A tryptophan in a loop, flanked by threonines on one side and a long helix on the other, is the most distinctive residue of this site on a DUF3783 domain-containing protein from Terrisporobacter sp. The binder is a nanobody, and both chains are numbered sequentially. All structures and effects on binding described here are computed predictions, not laboratory measurements.

Target sequence: MSFEKLNQSSISNINDRSCMIIVNFNKKECSMIKNIGRLVGIKDFIFVDSKSGKTIIKDILNDSISDDNEEVWTNKALIFNNITQLKINGFLDSLKKMKMARPLSAVVTDTTIDWTLNKLVYNLIQERQALKSGQTLNH

Starting nanobody: QVQLVESGGGLVQAGGSLRLSCAASGITISFFIMAWYRQDPGKQRALVARIELEDNTKYDDSVKGRFTISRDNAKNTVHLQMNSLKPEDTAVYYCNALRLEDYKKYWGQGTQVTVSS

Computed backbone of the complex, before any changes:
Amino acid sequence: MSFEKLNQSSISNINDRSCMIIVNFNKKECSMIKNIGRLVGIKDFIFVDSKSGKTIIKDILNDSISDDNEEVWTNKALIFNNITQLKINGFLDSLKKMKMARPLSAVVTDTTIDWTLNKLVYNLIQERQALKSGQTLNH
Amino acid sequence: QVQLVESGGGLVQAGGSLRLSCAASGITISFFIMAWYRQDPGKQRALVARIELEDNTKYDDSVKGRFTISRDNAKNTVHLQMNSLKPEDTAVYYCNALRLEDYKKYWGQGTQVTVSS
């Protein structure tokens, strides 16, 4: 049994937002994302790219986004905040049918809400690389 | 079926040391962010120490310099070396595993640490 829901008081006024943060998708892909979202009941999107990499997730969720990151990376990511697992699964299933490479994905938690976008994306890359290395070793 | 089993807790005098261990099965810990949390009676679990995929660590300010988190990927275990223990360190300590794309956390059942003055 988890006690994670008590951290919501530390993120009050900005953190019941049911939304997605959409990272490094182009304009046509963003239109697709909005359409898929409508089908599964997700209507609130925050579009960013690597220039927002120094902004912490909490501030992105509060629309306090800076463009001061010099580090350039092109990895695509979808970050879900306060979205049910059913809606997340429906979204990702719909995205898969559109033959796009599977983007990085995460949910906002008490662990990640205080991370910069750079740190979150970097950890997602490492997680995916570790899984590939483990799969290779399981021959 | 994921299991995290903590051991190494017990009673120790102030100023002493304990080494907590977390044995994992059902997951490979090298793919997870591993952490130790503590719970005081009637309170929420609070982060004590975290070790990330490339061994970057984070500590609660109250334990910096006294506690060290580490992992042994070959044995699939995570450790918390607890030095210079204080009565305030008394709590139940829980092992935790997080994979960012897994969308949930895994928890052990906890081990009691009691520091007498």

At the outset, the binder's CDR3 reaches from target Gln85 to Leu131, with Leu100 against the target's Trp115. CDR2 meets target Thr111, Lys119 and Tyr122, while CDR1 touches Trp115 and Ala130. Every change below is made in the binder.

## Round 1: positions 30 and 103

Changing serine 30 to arginine and tyrosine 103 to glycine improves the modelled interface greatly. In CDR3, Tyr103 lies against target Gln85, Ile88, Ala106 and Val107, whereas glycine only grazes Val107 and Thr109. Position 30, in CDR1, has no steady contact either way. The pose shifts, so a smaller, more flexible residue may let CDR3 settle better, though neither change is tested alone. Both are carried forward.

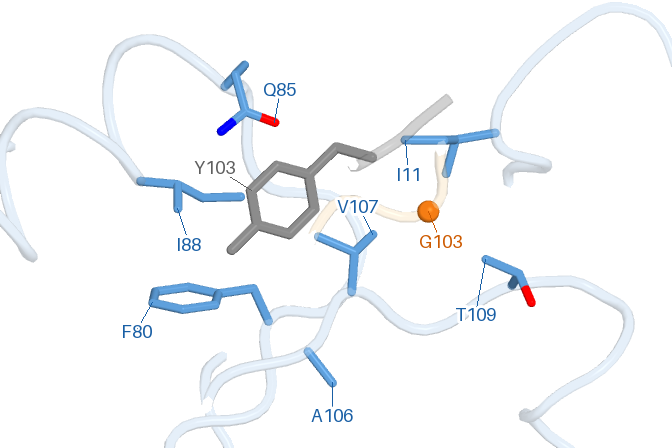
Tyrosine 103 to glycine near target Gln85, Ile88 and Val107, with the old side chain gray, the new one orange and target residues blue. Throughout, dashed lines are the polar contacts of just the one model drawn; the text goes by what most predictions agree on, which may be fewer bonds.

## Round 2: positions 28 and 105

With threonine 28 to tyrosine and lysine 105 to glutamate, the modelled interface is about the same. The CDR1 tyrosine just brushes target Asn138, and the charge reversal in CDR3 removes a salt bridge to target Asp110. That bridge may matter little, or small gains elsewhere may offset its loss. Neither change is kept.

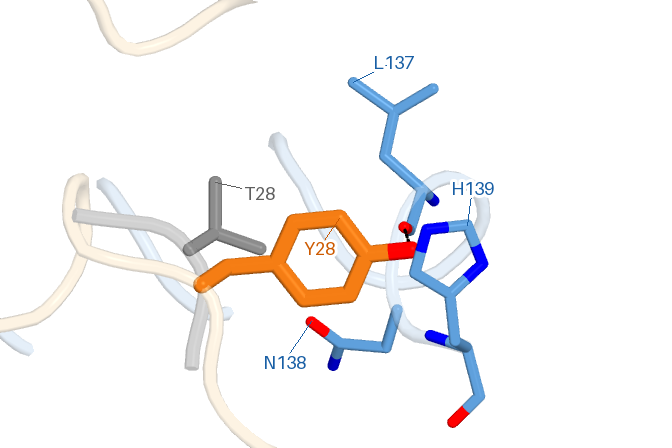
Threonine 28 to tyrosine beside target Asn138, with the old binder laid onto the new pose.

## Round 3: position 53

The modelled interface improves when leucine 53 changes to histidine. Leucine at this CDR2 position scarcely reaches target Asn123 and Gln126. Histidine rests against both and against Glu127, hydrogen bonding to Glu127 and, through its backbone, to Asn123. A polar ring probably suits this polar helix face better than a hydrocarbon does. This becomes the best design so far.

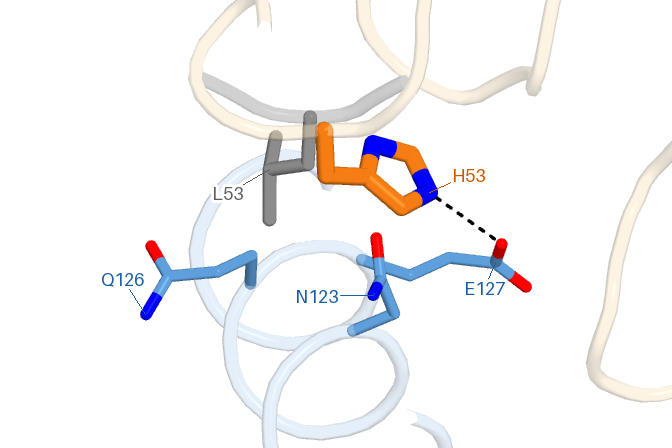
Leucine 53 to histidine beside target Asn123, Gln126 and Glu127, with the old binder laid onto the new pose.

## Round 4: position 53

Changing histidine 53 to serine makes the modelled interface deteriorate sharply. Serine hydrogen bonds to target Asn123 but loses the ring's contacts with Gln126 and Glu127, and the pose shifts. Taken with leucine, this suggests that the position needs both reach and polarity. His53 stays.

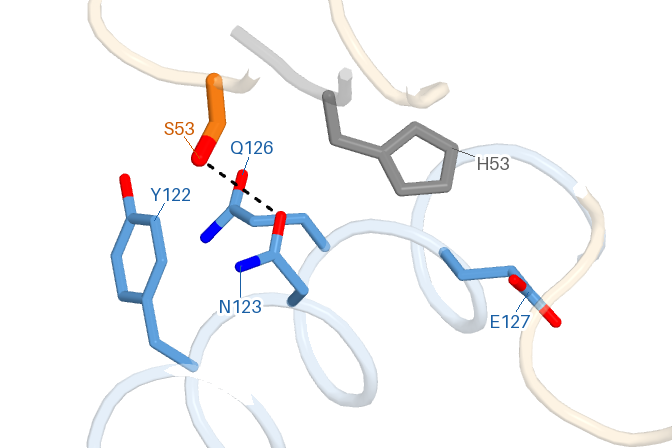
Histidine 53 to serine near target Asn123, Gln126 and Glu127.

## Round 5: position 98

After leucine 98 changes to isoleucine, the modelled interface deteriorates markedly. Leu98, in CDR3, sits against target Thr111, which isoleucine hardly touches. The pose shifts, and binder Glu52 loses contact with target Trp115. The two side chains are the same size, so shape is the likely cause, as isoleucine branches nearer the backbone. Leucine is retained.

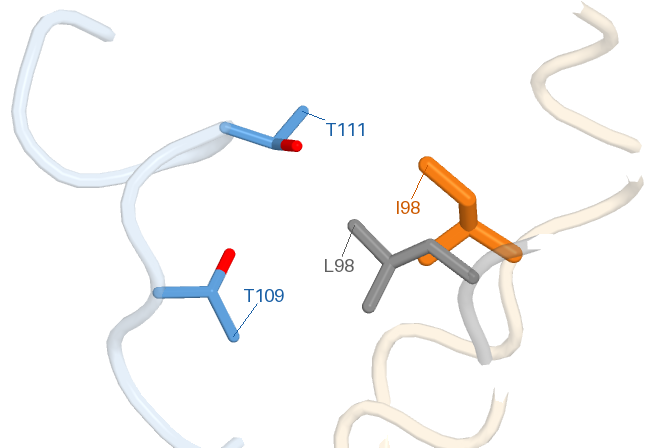
Leucine 98 to isoleucine beside target Thr109 and Thr111.

## Round 6: positions 52, 99 and 100

Together, glutamate 52 to glutamine, arginine 99 to serine and leucine 100 to isoleucine cause the modelled interface to deteriorate greatly. Neutral Gln52 loses the salt bridge to target Lys119, while Ser99 gains a hydrogen bond to Glu127. Ile100 still contacts target Trp115, Asn123 and Leu124, but lacks leucine's backbone hydrogen bond to Val107. The pose shifts, and no single change can be blamed. All are discarded.

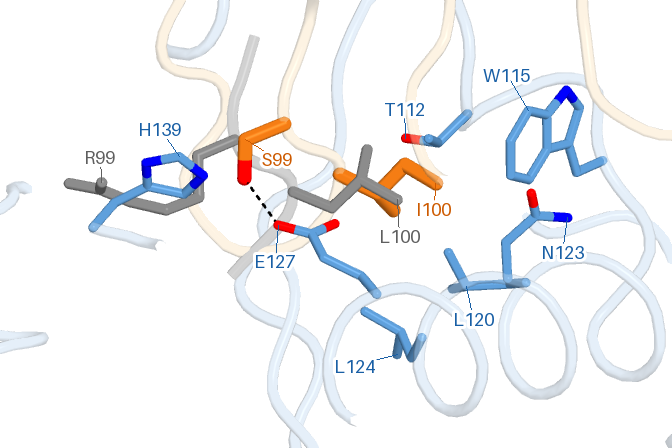
Leucine 100 to isoleucine and arginine 99 to serine among target Trp115, Asn123, Leu124 and Glu127.

## Round 7: position 101

Changing glutamate 101 to arginine leaves the modelled interface essentially unchanged. This CDR3 residue gives up a salt bridge to target Arg102 and a hydrogen bond to Ser105, but it no longer places a negative charge near Glu127, and its backbone bond to that residue survives. The losses and the relief may cancel. Glu101 remains.

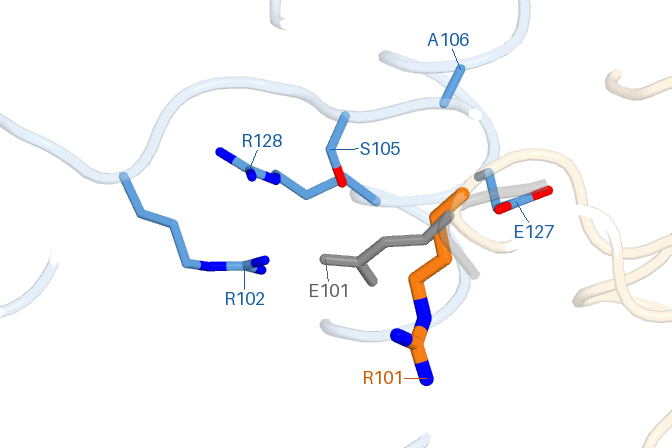
Glutamate 101 to arginine near target Arg102, Ser105 and Glu127.

## Round 8: positions 31, 50 and 98

The modelled interface deteriorates with phenylalanine 31 to isoleucine, arginine 50 to alanine and leucine 98 to phenylalanine. Ile31 preserves CDR1's contact with target Ala130 and Leu131. Ala50, in CDR2, loses Thr111 but ends a like-charge approach to Lys119. Phe98 spreads across target Thr109, Thr111 and Thr112, yet the pose shifts and binder Glu54 loses its contact with Tyr122. The separate effects are unresolved, and the set is dropped.

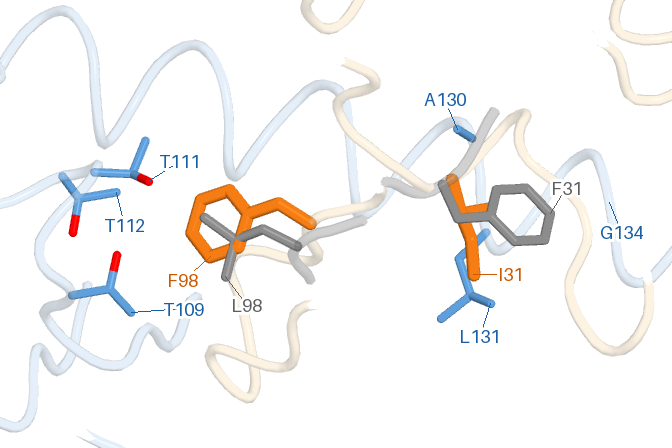
Phenylalanine 31 to isoleucine and leucine 98 to phenylalanine, with target Ala130, Leu131, Thr109, Thr111 and Thr112.

## Round 9: position 58

Changing lysine 58 to histidine improves the modelled interface. The CDR2 lysine forms a salt bridge with target Glu4, whereas histidine has no steady contact, and the pose shifts. The contacts do not explain the gain. His58 joins the best design so far.

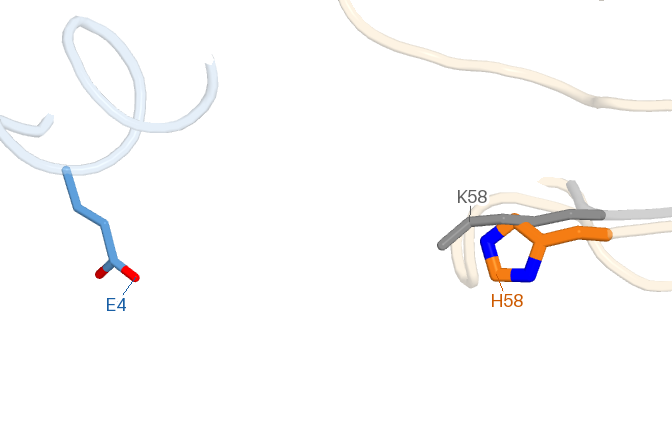
Lysine 58 to histidine near target Glu4.

## Round 10: position 98

With leucine 98 to tryptophan, the modelled interface deteriorates severely. The large ring adds target Thr112 to the contact with Thr111, but backbone hydrogen bonds are lost from binder His53 to Asn123 and from binder Glu101 to Val107. As with isoleucine and perhaps phenylalanine, a different shape here seems to disturb contacts elsewhere. Leu98 stays.

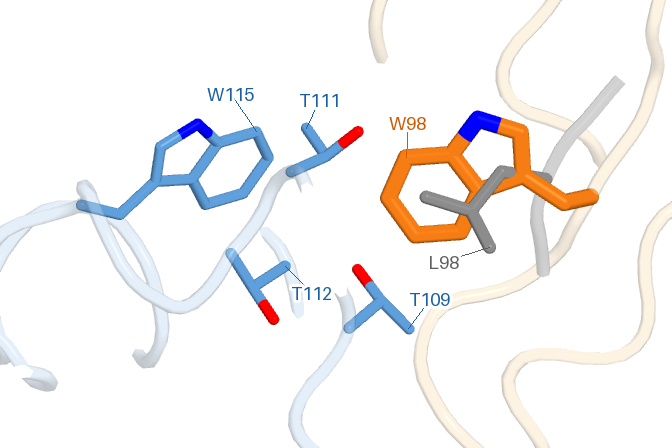
Leucine 98 to tryptophan beside target Thr111, Thr112 and Trp115.

## Round 11: position 31

The change of phenylalanine 31 to tyrosine makes no appreciable difference to the modelled interface. Either ring lies on target Ala130 and Leu131, and the added hydroxyl finds no hydrogen-bond partner. The change is not adopted.

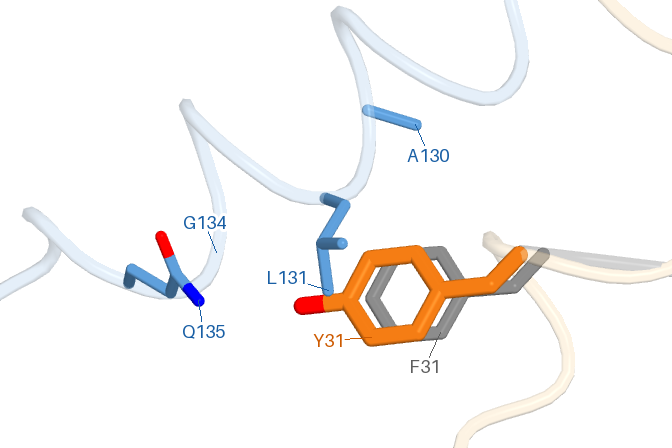
Phenylalanine 31 to tyrosine beside target Ala130 and Leu131.

## Round 12: positions 30, 31 and 52

When arginine 30 to leucine, phenylalanine 31 to tyrosine and glutamate 52 to tyrosine are combined, the modelled interface improves. Leu30 still touches target Ala130 but loses the hydrogen bond that arginine by now makes to its backbone. Tyr31 extends to Gly134. Tyr52 trades the salt bridge with target Lys119 for a hydrogen bond and lies against Trp115, Lys119 and Asn123, while binder His53 lets go of Asn123.

Since Tyr31 alone is neutral, the gain plausibly involves position 30 or 52, where a ring can cover both the tryptophan and the lysine's hydrocarbon stem. All three changes are carried forward.

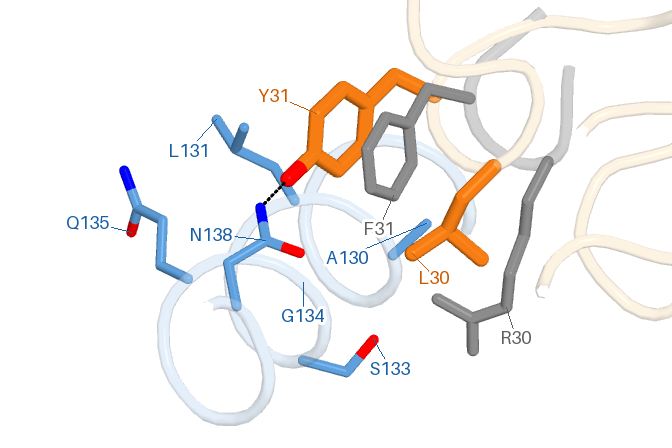
Phenylalanine 31 to tyrosine and arginine 30 to leucine near target Ala130, Leu131 and Gly134.

## Round 13: positions 50 and 101

Changing arginine 50 to serine and glutamate 101 to methionine makes the modelled interface deteriorate greatly. The binder adopts a different pose, in which Ser50 grazes target Gln85 instead of Thr111 and Trp115. Met101 lies among target Leu104, Leu124, Glu127, Arg128 and Leu131, without any of glutamate's polar bonds. Arginine is tolerated at 101, so losing the negative charge is unlikely to be the whole cause; a hydrophobic side chain there, or the loss of Arg50, may matter. Neither change is kept.

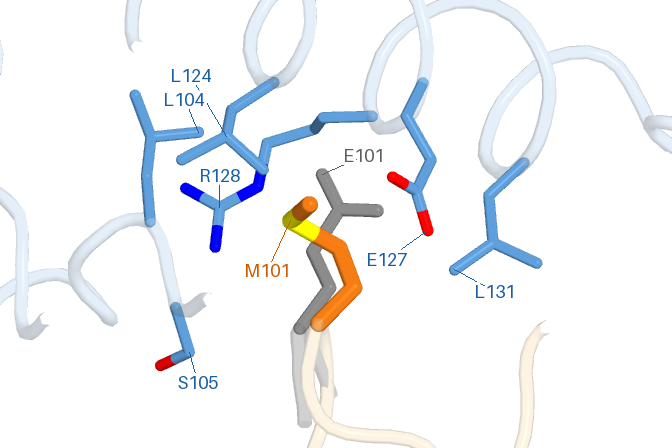
Glutamate 101 to methionine among target Leu104, Leu124 and Leu131, with the old binder laid onto the new pose.

## Round 14: position 100

The modelled interface deteriorates drastically on changing leucine 100 to tryptophan. Leucine nestles among target Trp115, Asn123, Leu124 and Glu127, with backbone hydrogen bonds to Val107 and Glu127. With tryptophan, no reliable binding arrangement is predicted, so its contacts cannot be interpreted. The space is probably too tight for the ring. Leu100 is retained.

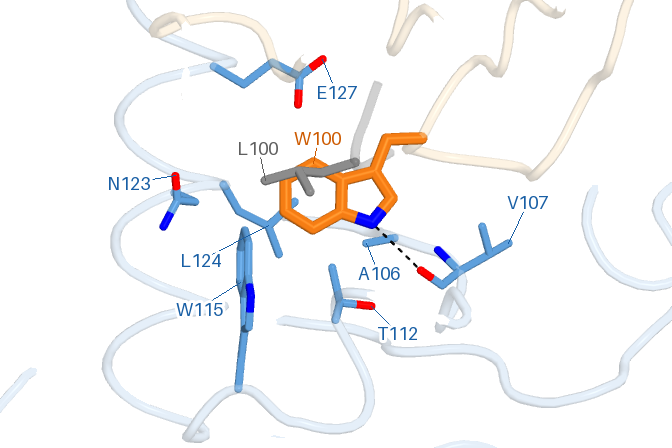
Leucine 100 to tryptophan near target Val107, Trp115, Leu124 and Glu127.

## Round 15: position 54

After glutamate 54 changes to proline, the modelled interface deteriorates steeply. Proline still touches target Tyr122 and Gln126, but the hydrogen bond to Tyr122 disappears and the pose shifts. Its rigid ring may also distort CDR2 next to Tyr52 and His53. Glu54 stays.

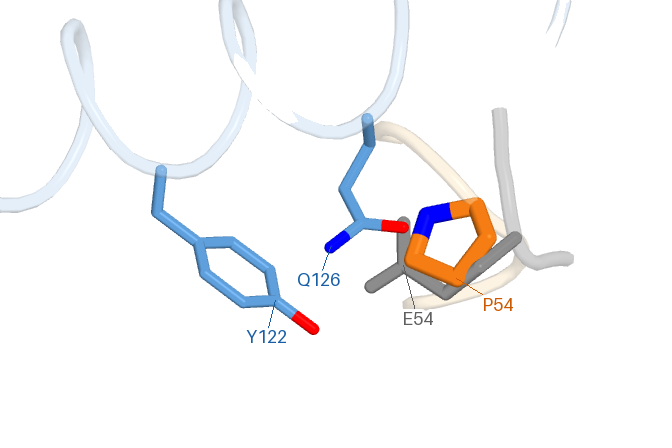
Glutamate 54 to proline beside target Tyr122 and Gln126.

## Round 16: positions 31 and 52

With tyrosine 31 to tryptophan and tyrosine 52 to leucine, the modelled interface deteriorates. Trp31 keeps the same neighbours and adds a hydrogen bond to the backbone of target Ala130. Leu52 retains Trp115 but loses Lys119 and Asn123. That loss is the likelier cause, although the changes are not separated. Both are discarded.

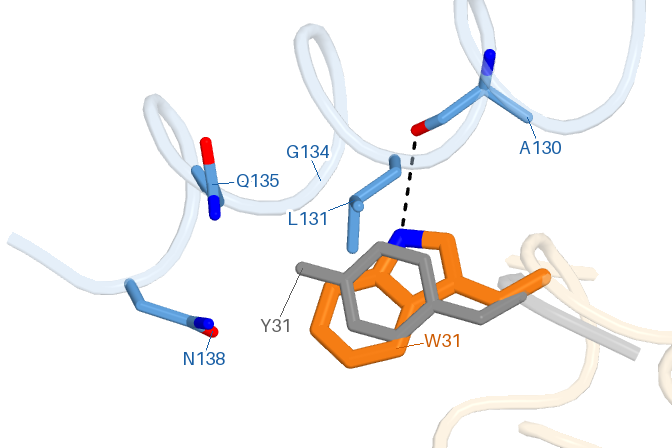
Tyrosine 31 to tryptophan near target Ala130, Leu131 and Gly134.

## What the predictions favor

The best design overall comes from round 12, and its modelled interface is confidently predicted and greatly improved over the start. It differs from the starting nanobody at Leu30, Tyr31, Tyr52, His53, His58 and Gly103.

Final nanobody: QVQLVESGGGLVQAGGSLRLSCAASGITILYFIMAWYRQDPGKQRALVARIYHEDNTHYDDSVKGRFTISRDNAKNTVHLQMNSLKPEDTAVYYCNALRLEDGKKYWGQGTQVTVSS

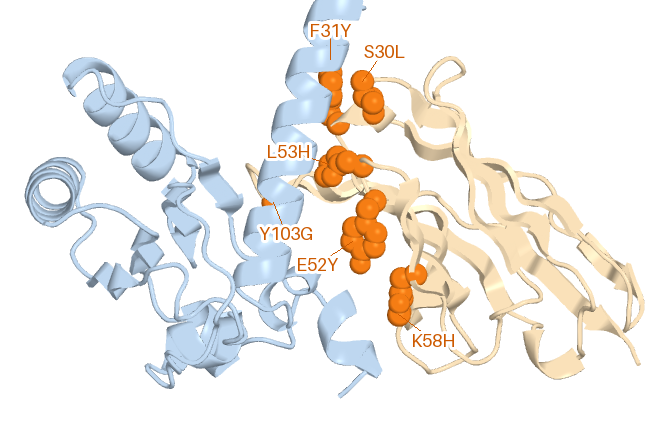
The whole final complex, with the target pale blue, the binder pale orange and side chains that differ from the start as orange spheres.

In CDR3, the predictions favor leucine at 100, between target Trp115 and Leu124, and leucine at 98, against Thr111, with the loop's backbone bonded to target Val107 and Glu127. Position 101 accepts a long side chain of either charge. Glycine at 103 is favored over tyrosine, though only as part of a paired change.

In CDR2, they favor residues that combine surface contact with hydrogen bonding along the target helix: histidine at 53 for Glu127, glutamate at 54 for Tyr122 and, less certainly, tyrosine at 52 for Trp115 and Lys119. Histidine is preferred to lysine at 58 for no evident reason. In CDR1, either phenylalanine or tyrosine at 31 covers target Ala130 and Leu131.

The predictions argue against bulkier or differently branched residues at 98 and 100, a very short side chain at 53 and proline at 54. Shortening Arg50 is suspect but never tested alone. Overall, this target appears to reward close fit and intact hydrogen bonds more than added bulk or any single salt bridge.